Mutating a nanobody against a Bacteroidota monooxygenase

The starting design is a nanobody that sits across a largely helical face of an antibiotic biosynthesis monooxygenase from Bacteroidota. All structures and binding changes here are computed, not measured.

Starting nanobody: EVQLVESGGGLVQAGGSLRLSCVASGITISNLVMAWYRQPPGNERDWVATIGPRWKLYADSVKGRFTVSRDNAKNTLYLQMNSLEPEDTATYYCWDPAHDIWGQGTLVTVSS

Target: MKKLTIVAKLKAQKGKESETRKALEALIPITLKEEGCLEYRLHVNTDNEGEFMFYENWTSHDLWQKHMNNTHLQDFVAKMDQFVDGDIDLSTWFEG

Predicted complex (target, then binder):
Amino acid sequence: MKKLTIVAKLKAQKGKESETRKALEALIPITLKEEGCLEYRLHVNTDNEGEFMFYENWTSHDLWQKHMNNTHLQDFVAKMDQFVDGDIDLSTWFEG
Amino acid sequence: EVQLVESGGGLVQAGGSLRLSCVASGITISNLVMAWYRQPPGNERDWVATIGPRWKLYADSVKGRFTVSRDNAKNTLYLQMNSLEPEDTATYYCWDPAHDIWGQGTLVTVSS
Repeated sequence: MKKLTIVAKLKAQKGKESETRKALEALIPITLKEEGCLEYRLHVNTDNEGEFMFYENWTSHDLWQKHMNNTHLQDFVAKMDQFVDGDIDLSTWFEG
Repeated sequence: EVQLVESGGGLVQAGGSLRLSCVASGITISNLVMAWYRQPPGNERDWVATIGPRWKLYADSVKGRFTVSRDNAKNTLYLQMNSLEPEDTATYYCWDPAHDIWGQGTLVTVSS
């Protein structure tokens, strides 16, 4: 199985940028301990402090899908409507 | 306790459409990440599509032709397959990554 790269981009609602960043940052230490997680890093857009991007590397697609259903992700999902704007822009990549 | 049951497969001519269903019991799927896979005859199981709370992903081979969706009231995952090609012939499975549960599959055969 090839290493899987995930790029996930999302936007905070106006006025919710700090709250969104804090919620996203809280995911990091837990996710780094999960089976299959090789890298999990949060980025902020240079032109828009309310636009965020996760750069992730996983040992497999299946383990990434399991991660997305773990308790800490479910807790984040339950709160997303309060501070995240629109849909998540999610793409998968292999290293070239 | 957790069960996934696929249905809606069958024989269809190239260019046709089918809608597959995956009925879940023992869990509520409305906020879960759920996936469709397929296994062509004599080949390995390949990923087709994944649905999350506010996102969907598709394999390149099915983008623009297949749509994954769910009906929360029926606790059912769907795969709408349009513009079917013979290469889409496979047994289609739904997968619950949270519980690592697969359905038994539903066969789709696309004839020329």

Numbering is sequential along each chain. The binder's CDR2 covers a hydrophobic patch that includes target Trp64, Met68, Val77 and Leu90. CDR1 meets target Met68 and Asn69, while CDR3 and the framework engage target His61, Asp62, Gln65 and Lys66. Each step mutates the running best, and only improvements carry forward.

Problem 1. Binder Asn31, in CDR1, has no stable contact with the target. What does Asn31Thr do?

Solution. It is predicted to be neutral, so the starting design stays. The threonine hydrogen-bonds to target Gln74 and rests against Val77, but these contacts bring no evident gain.

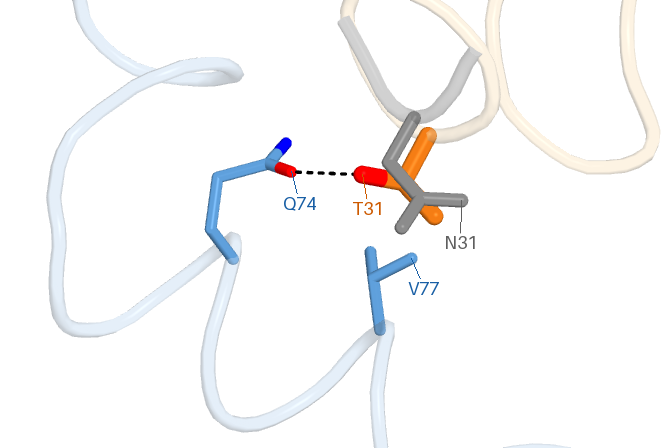
Asn31Thr, with the old side chain gray, the new one orange, and target Gln74 and Val77 blue. These views use one predicted model apiece and draw its polar contacts as dashes; the text goes by what most predictions agree on, which may be fewer bonds.

Problem 2. Binder Pro53, in CDR2, lies against target Val77, and binder Asn31 remains unengaged. How does Asn31Thr/Pro53Val fare?

Solution. Predicted binding is stronger, and both mutations are kept. Thr31 makes the same contacts as before, while Val53 reaches target Met80 as well as Val77. Since Asn31Thr alone is neutral, the valine's wider hydrophobic contact probably supplies the gain.

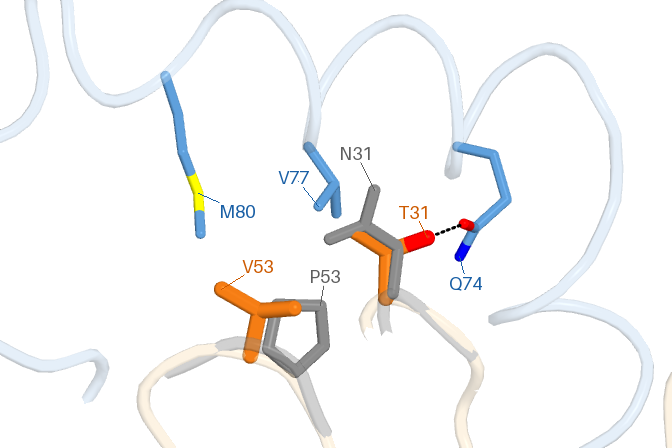
Asn31Thr/Pro53Val with target Gln74, Val77 and Met80.

Problem 3. Binder Thr31 engages target Gln74 and Val77, and Leu57 in CDR2 nestles against target Trp64, Leu90 and Thr92. What follows from Thr31Lys/Leu57Ser?

Solution. The variant is predicted to bind worse. Lys31 keeps only a backbone hydrogen bond to target Gln74, and Ser57 just grazes target Thr92. Serine is probably too small and polar for this patch, though the lysine may also contribute.

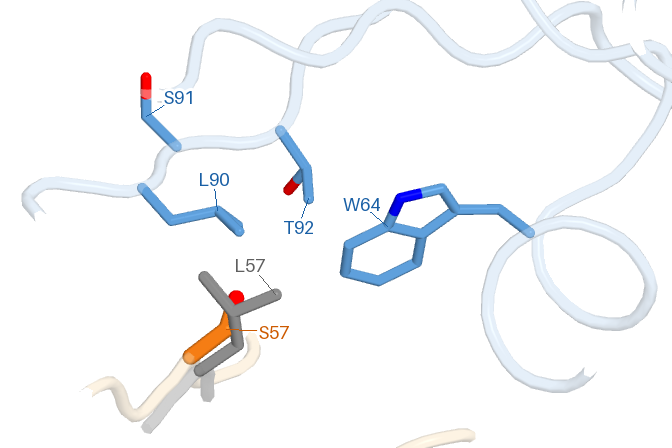
Leu57Ser with target Trp64, Leu90 and Thr92.

Problem 4. Binder Leu32, in CDR1, touches target Asn69. Arg54 in CDR2 forms a salt bridge with target Asp81, contacts Met80 and Asp87, and hydrogen-bonds to the target backbone. What about Leu32Val/Arg54Tyr?

Solution. Predicted binding is far weaker. No reliable bound arrangement emerges, so there are no new contacts to explain the loss.

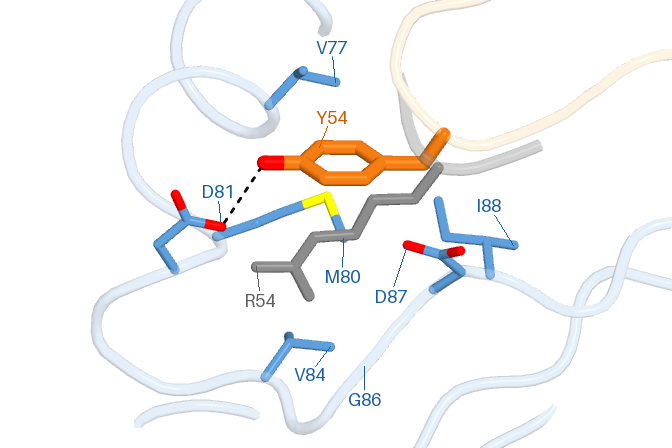
Arg54Tyr with target Met80, Asp81 and Asp87.

Problem 5. In CDR1, Leu32 leans on target Asn69 and Ala35 scarcely reaches target Gln65. What is the effect of Leu32Pro/Ala35Ser?

Solution. The modelled interaction gets stronger, making this the running best. Pro32 lies against target Gln74, and the Ser35 hydroxyl hydrogen-bonds to target Gln65. Binder Arg54 gains a salt bridge to target Asp87, although binder Thr31 and Thr50 lose hydrogen bonds. A stiffer loop, the serine's bond or both could be responsible.

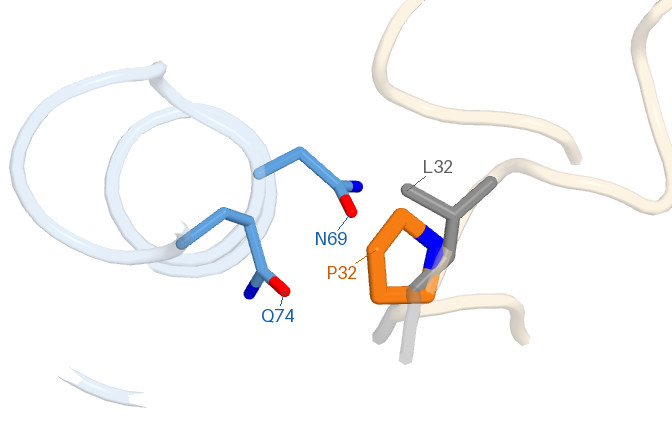
Leu32Pro with target Asn69 and Gln74.

Problem 6. Binder Pro32 touches target Gln74, and binder Arg54 pairs with target Asp81 and Asp87. How does Pro32Leu/Arg54Tyr compare?

Solution. It is expected to be a weaker binder. Leu32 only brushes target Asn69, while Tyr54 contacts target Val77, Met80 and Asp87 but cannot form salt bridges. Losing either the charge pairing or the proline may account for this.

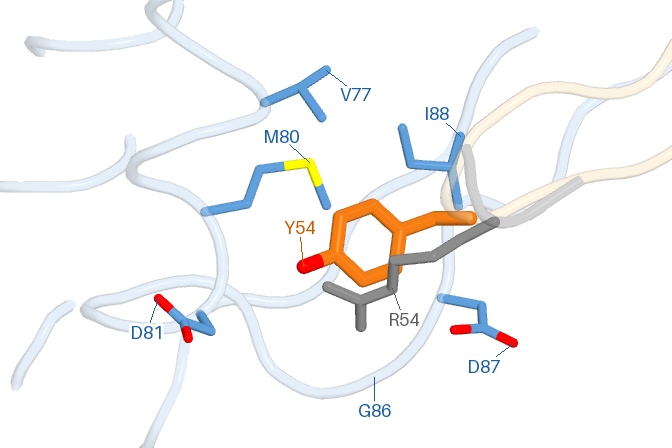
Arg54Tyr with target Val77, Met80, Asp81 and Asp87.

Problem 7. Binder Thr31 now only skims target Asn69, which Ala98 in CDR3 also contacts. What does Thr31Asn/Ala98Lys do?

Solution. The pair is predicted to be deleterious. Both positions keep their contacts, and one salt bridge appears (binder Asp100 with target Lys66) as another disappears (binder Arg54 with target Asp87). The contacts offer no clear explanation.

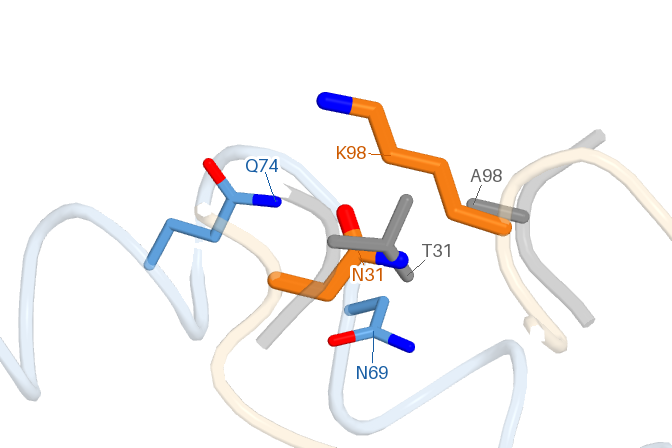
Thr31Asn/Ala98Lys with target Asn69 and Gln74.

Problem 8. Binder Pro97, in CDR3, sits against target Gln65 and Lys66, while binder Thr31 grazes target Asn69. What happens with Thr31Asn/Pro97Leu?

Solution. The variant is predicted to bind much worse and cannot be placed reliably on the target. Proline may hold CDR3 in shape, but its effect is not isolated here.

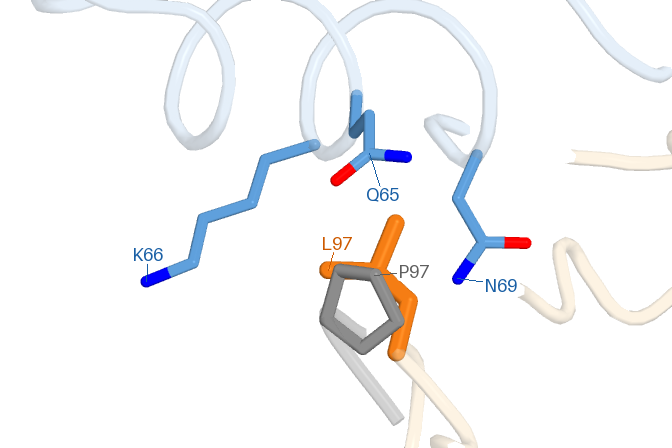
Pro97Leu with target Gln65, Lys66 and Asn69.

Problem 9. Binder Ser35 hydrogen-bonds to target Gln65, and binder Pro97 contacts target Gln65 and Lys66. How does Ser35Pro/Pro97Ala fare?

Solution. The modelled interaction gets weaker. Pro35 touches target Gln65 without a hydrogen bond, and Ala97 retains only target Lys66. The missing hydroxyl could matter, as could changed backbone flexibility at either site.

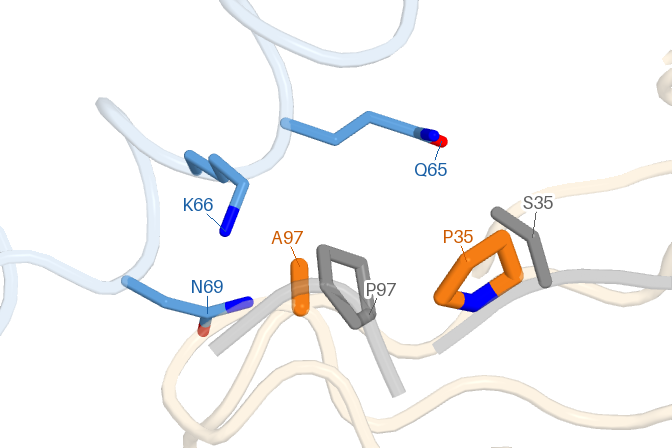
Ser35Pro/Pro97Ala with target Gln65, Lys66 and Asn69.

Problem 10. Binder Trp55, in CDR2, rests on target Trp64, Met68 and Leu90. What comes of Trp55Phe?

Solution. The mutation is predicted to be beneficial and joins the running best. Phenylalanine meets the same residues, so the contacts alone do not explain the gain. The smaller ring, lacking a polar NH, may fit the hydrophobic patch more comfortably.

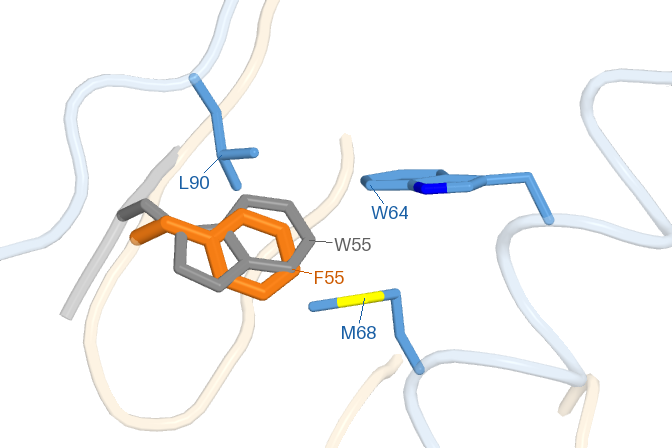
Trp55Phe with target Trp64, Met68 and Leu90.

Problem 11. Binder Val33, in CDR1, lies against target Met68 and Asn69, with a backbone hydrogen bond to the latter. What does Val33Thr do?

Solution. Predicted binding is weaker. Threonine keeps the backbone bond and the contact with target Met68 but no longer fits closely against Asn69. The two side chains have similar shapes, which suggests that this site prefers a methyl to a hydroxyl.

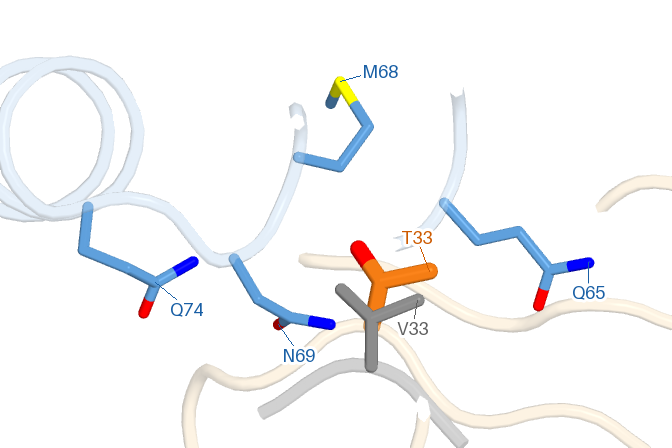
Val33Thr with target Met68 and Asn69.

Problem 12. Binder Pro32 meets target Gln74, and binder Val33 meets target Met68 and Asn69. What about Pro32Leu/Val33Asn?

Solution. This is expected to be a far weaker binder. Leu32 makes only glancing contacts, and although Asn33 adds a hydrogen bond to the backbone of target Met68, binder Tyr37 loses its bond to target Gln65. Polarity at position 33 may again be costly, perhaps compounded by removing the proline.

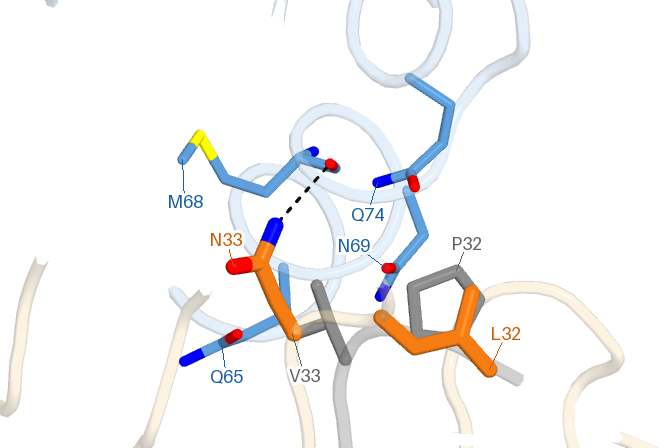
Pro32Leu/Val33Asn with target Gln65, Met68, Asn69 and Gln74.

Problem 13. Binder Trp95, in CDR3, lies across target Asp62 and Gln65, while binder Thr31 brushes target Asn69. How does Thr31Asn/Trp95Lys compare?

Solution. The modelled interaction gets much weaker. Asn31 stays marginal, and Lys95 forms a salt bridge with target Asp62 but gives up the contact with Gln65. A charge pair probably cannot replace the broad ring, though the mutations are not tested separately.

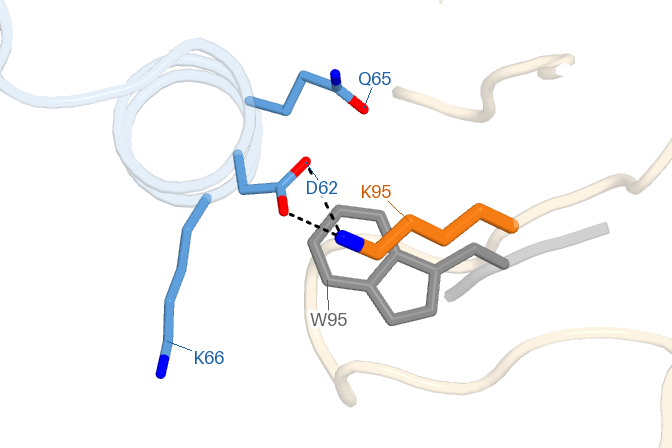
Trp95Lys with target Asp62, Gln65 and Lys66.

Problem 14. Binder Phe55 contacts target Trp64, Met68 and Leu90. What is the effect of Phe55Arg?

Solution. It is predicted to be severely deleterious, leaving no dependable model of the complex. The likely cause is the cost of burying a charge among hydrophobic side chains.

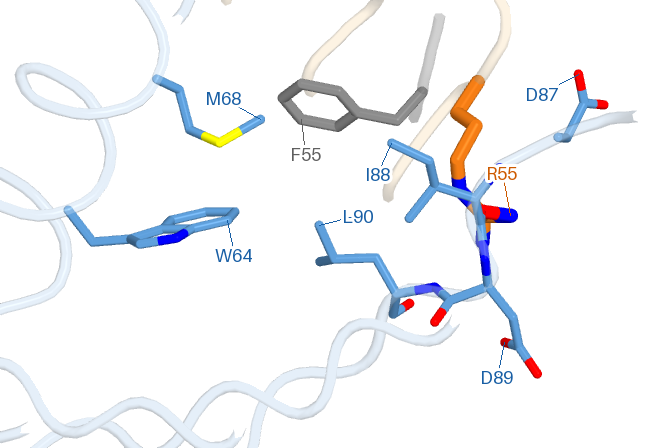
Phe55Arg with target Trp64, Met68 and Leu90.

Problem 15. Binder Pro32 rests on target Gln74, and Thr50 in CDR2 hardly reaches target His61 and Gln65. What follows from Pro32Tyr/Thr50Asn?

Solution. The variant is predicted to bind worse. Tyr32 contacts target Asn69 and Gln74, and Asn50 hydrogen-bonds to target His61 and Gln65. However, binder Val33, Arg54 and Pro97 each lose an interaction, so the larger side chains may unsettle the wider fit.

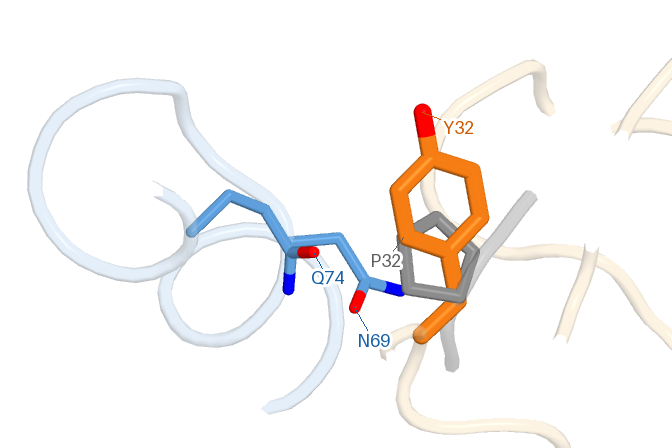
Pro32Tyr with target Asn69 and Gln74.

Problem 16. Binder Val33 fits against target Met68 and Asn69, and binder Ser35 hydrogen-bonds to target Gln65. What happens with Val33Leu/Ser35Leu?

Solution. Predicted binding is far weaker. Leu33 only skims the valine's partners, and Leu35 touches target Gln65 without bonding to it. Binder Tyr37 also loses its hydrogen bonds to target Asp62 and Gln65, suggesting that the added bulk pushes the surfaces apart.

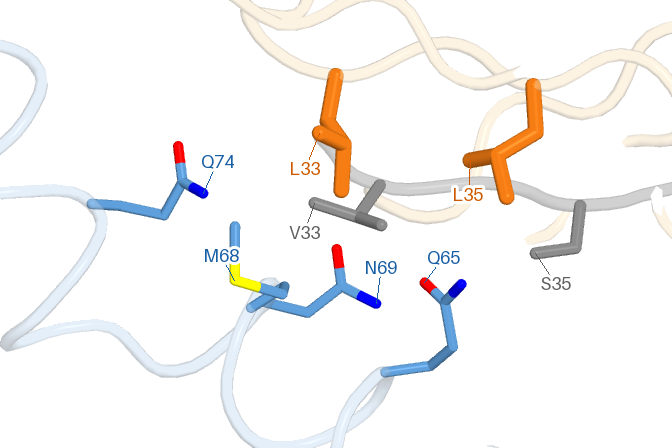
Val33Leu/Ser35Leu with target Gln65, Met68 and Asn69.

Problem 17. Binder Val53 touches target Val77. Binder Arg54 pairs with target Asp81 and Asp87, contacts Met80 and hydrogen-bonds to the Gly86 backbone. How does Val53Gln/Arg54Phe fare?

Solution. It is predicted to bind better and becomes the running best. Gln53 keeps the contact with target Val77 and hydrogen-bonds to Gln74. Phe54 settles among target Met68, Val77, Met80, Ile88 and Leu90, while binder Phe55 lets go of that leucine. Hydrophobic burial may outweigh the lost salt bridges, though the glutamine could share the credit. The earlier Tyr54 variants may have suffered from the ring's hydroxyl or from their accompanying mutations.

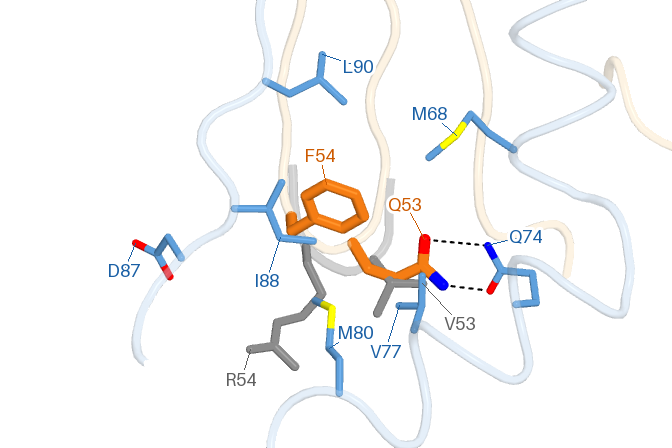
Val53Gln/Arg54Phe with target Met68, Gln74, Val77, Met80, Ile88 and Leu90.

The best design overall carries Asn31Thr/Leu32Pro/Ala35Ser/Pro53Gln/Arg54Phe/Trp55Phe. Its interface is modelled with confidence, and it is expected to be a far stronger binder than the starting design.

Final nanobody: EVQLVESGGGLVQAGGSLRLSCVASGITISTPVMSWYRQPPGNERDWVATIGQFFKLYADSVKGRFTVSRDNAKNTLYLQMNSLEPEDTATYYCWDPAHDIWGQGTLVTVSS

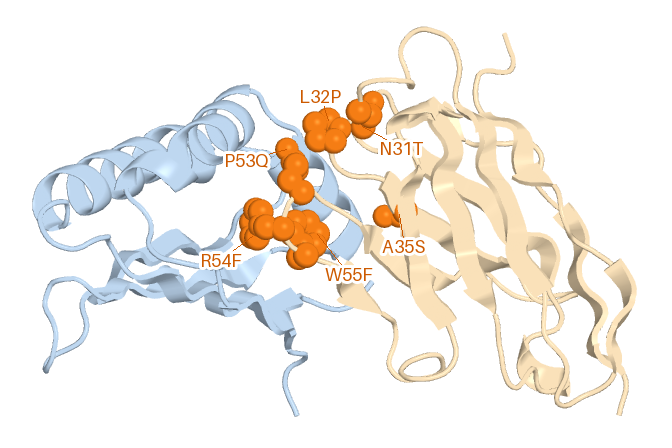
The final complex, with the target pale blue, the binder pale orange and the changed side chains as orange spheres.

The predictions favor covering the target's hydrophobic patch with nonpolar CDR2 side chains: phenylalanine at binder positions 54 and 55 and leucine at 57. Beside them, binder Gln53 and Pro32 engage target Gln74. Against target Met68 and Asn69, they favor a compact, nonpolar valine at binder position 33. Around target Asp62, Gln65 and Lys66, the preferred design combines hydrogen bonds from binder Ser35 and Tyr37 with the rings of binder Trp95 and Pro97.

The clearest things to avoid are a positive charge at binder position 55 and polarity at 33. Paired mutations also argue, less directly, against extra bulk at 33 and 35, serine at 57, lysine at 95 and replacing Pro97. Added hydrogen bonds and salt bridges do not reliably strengthen predicted binding, and a close fit appears to matter more.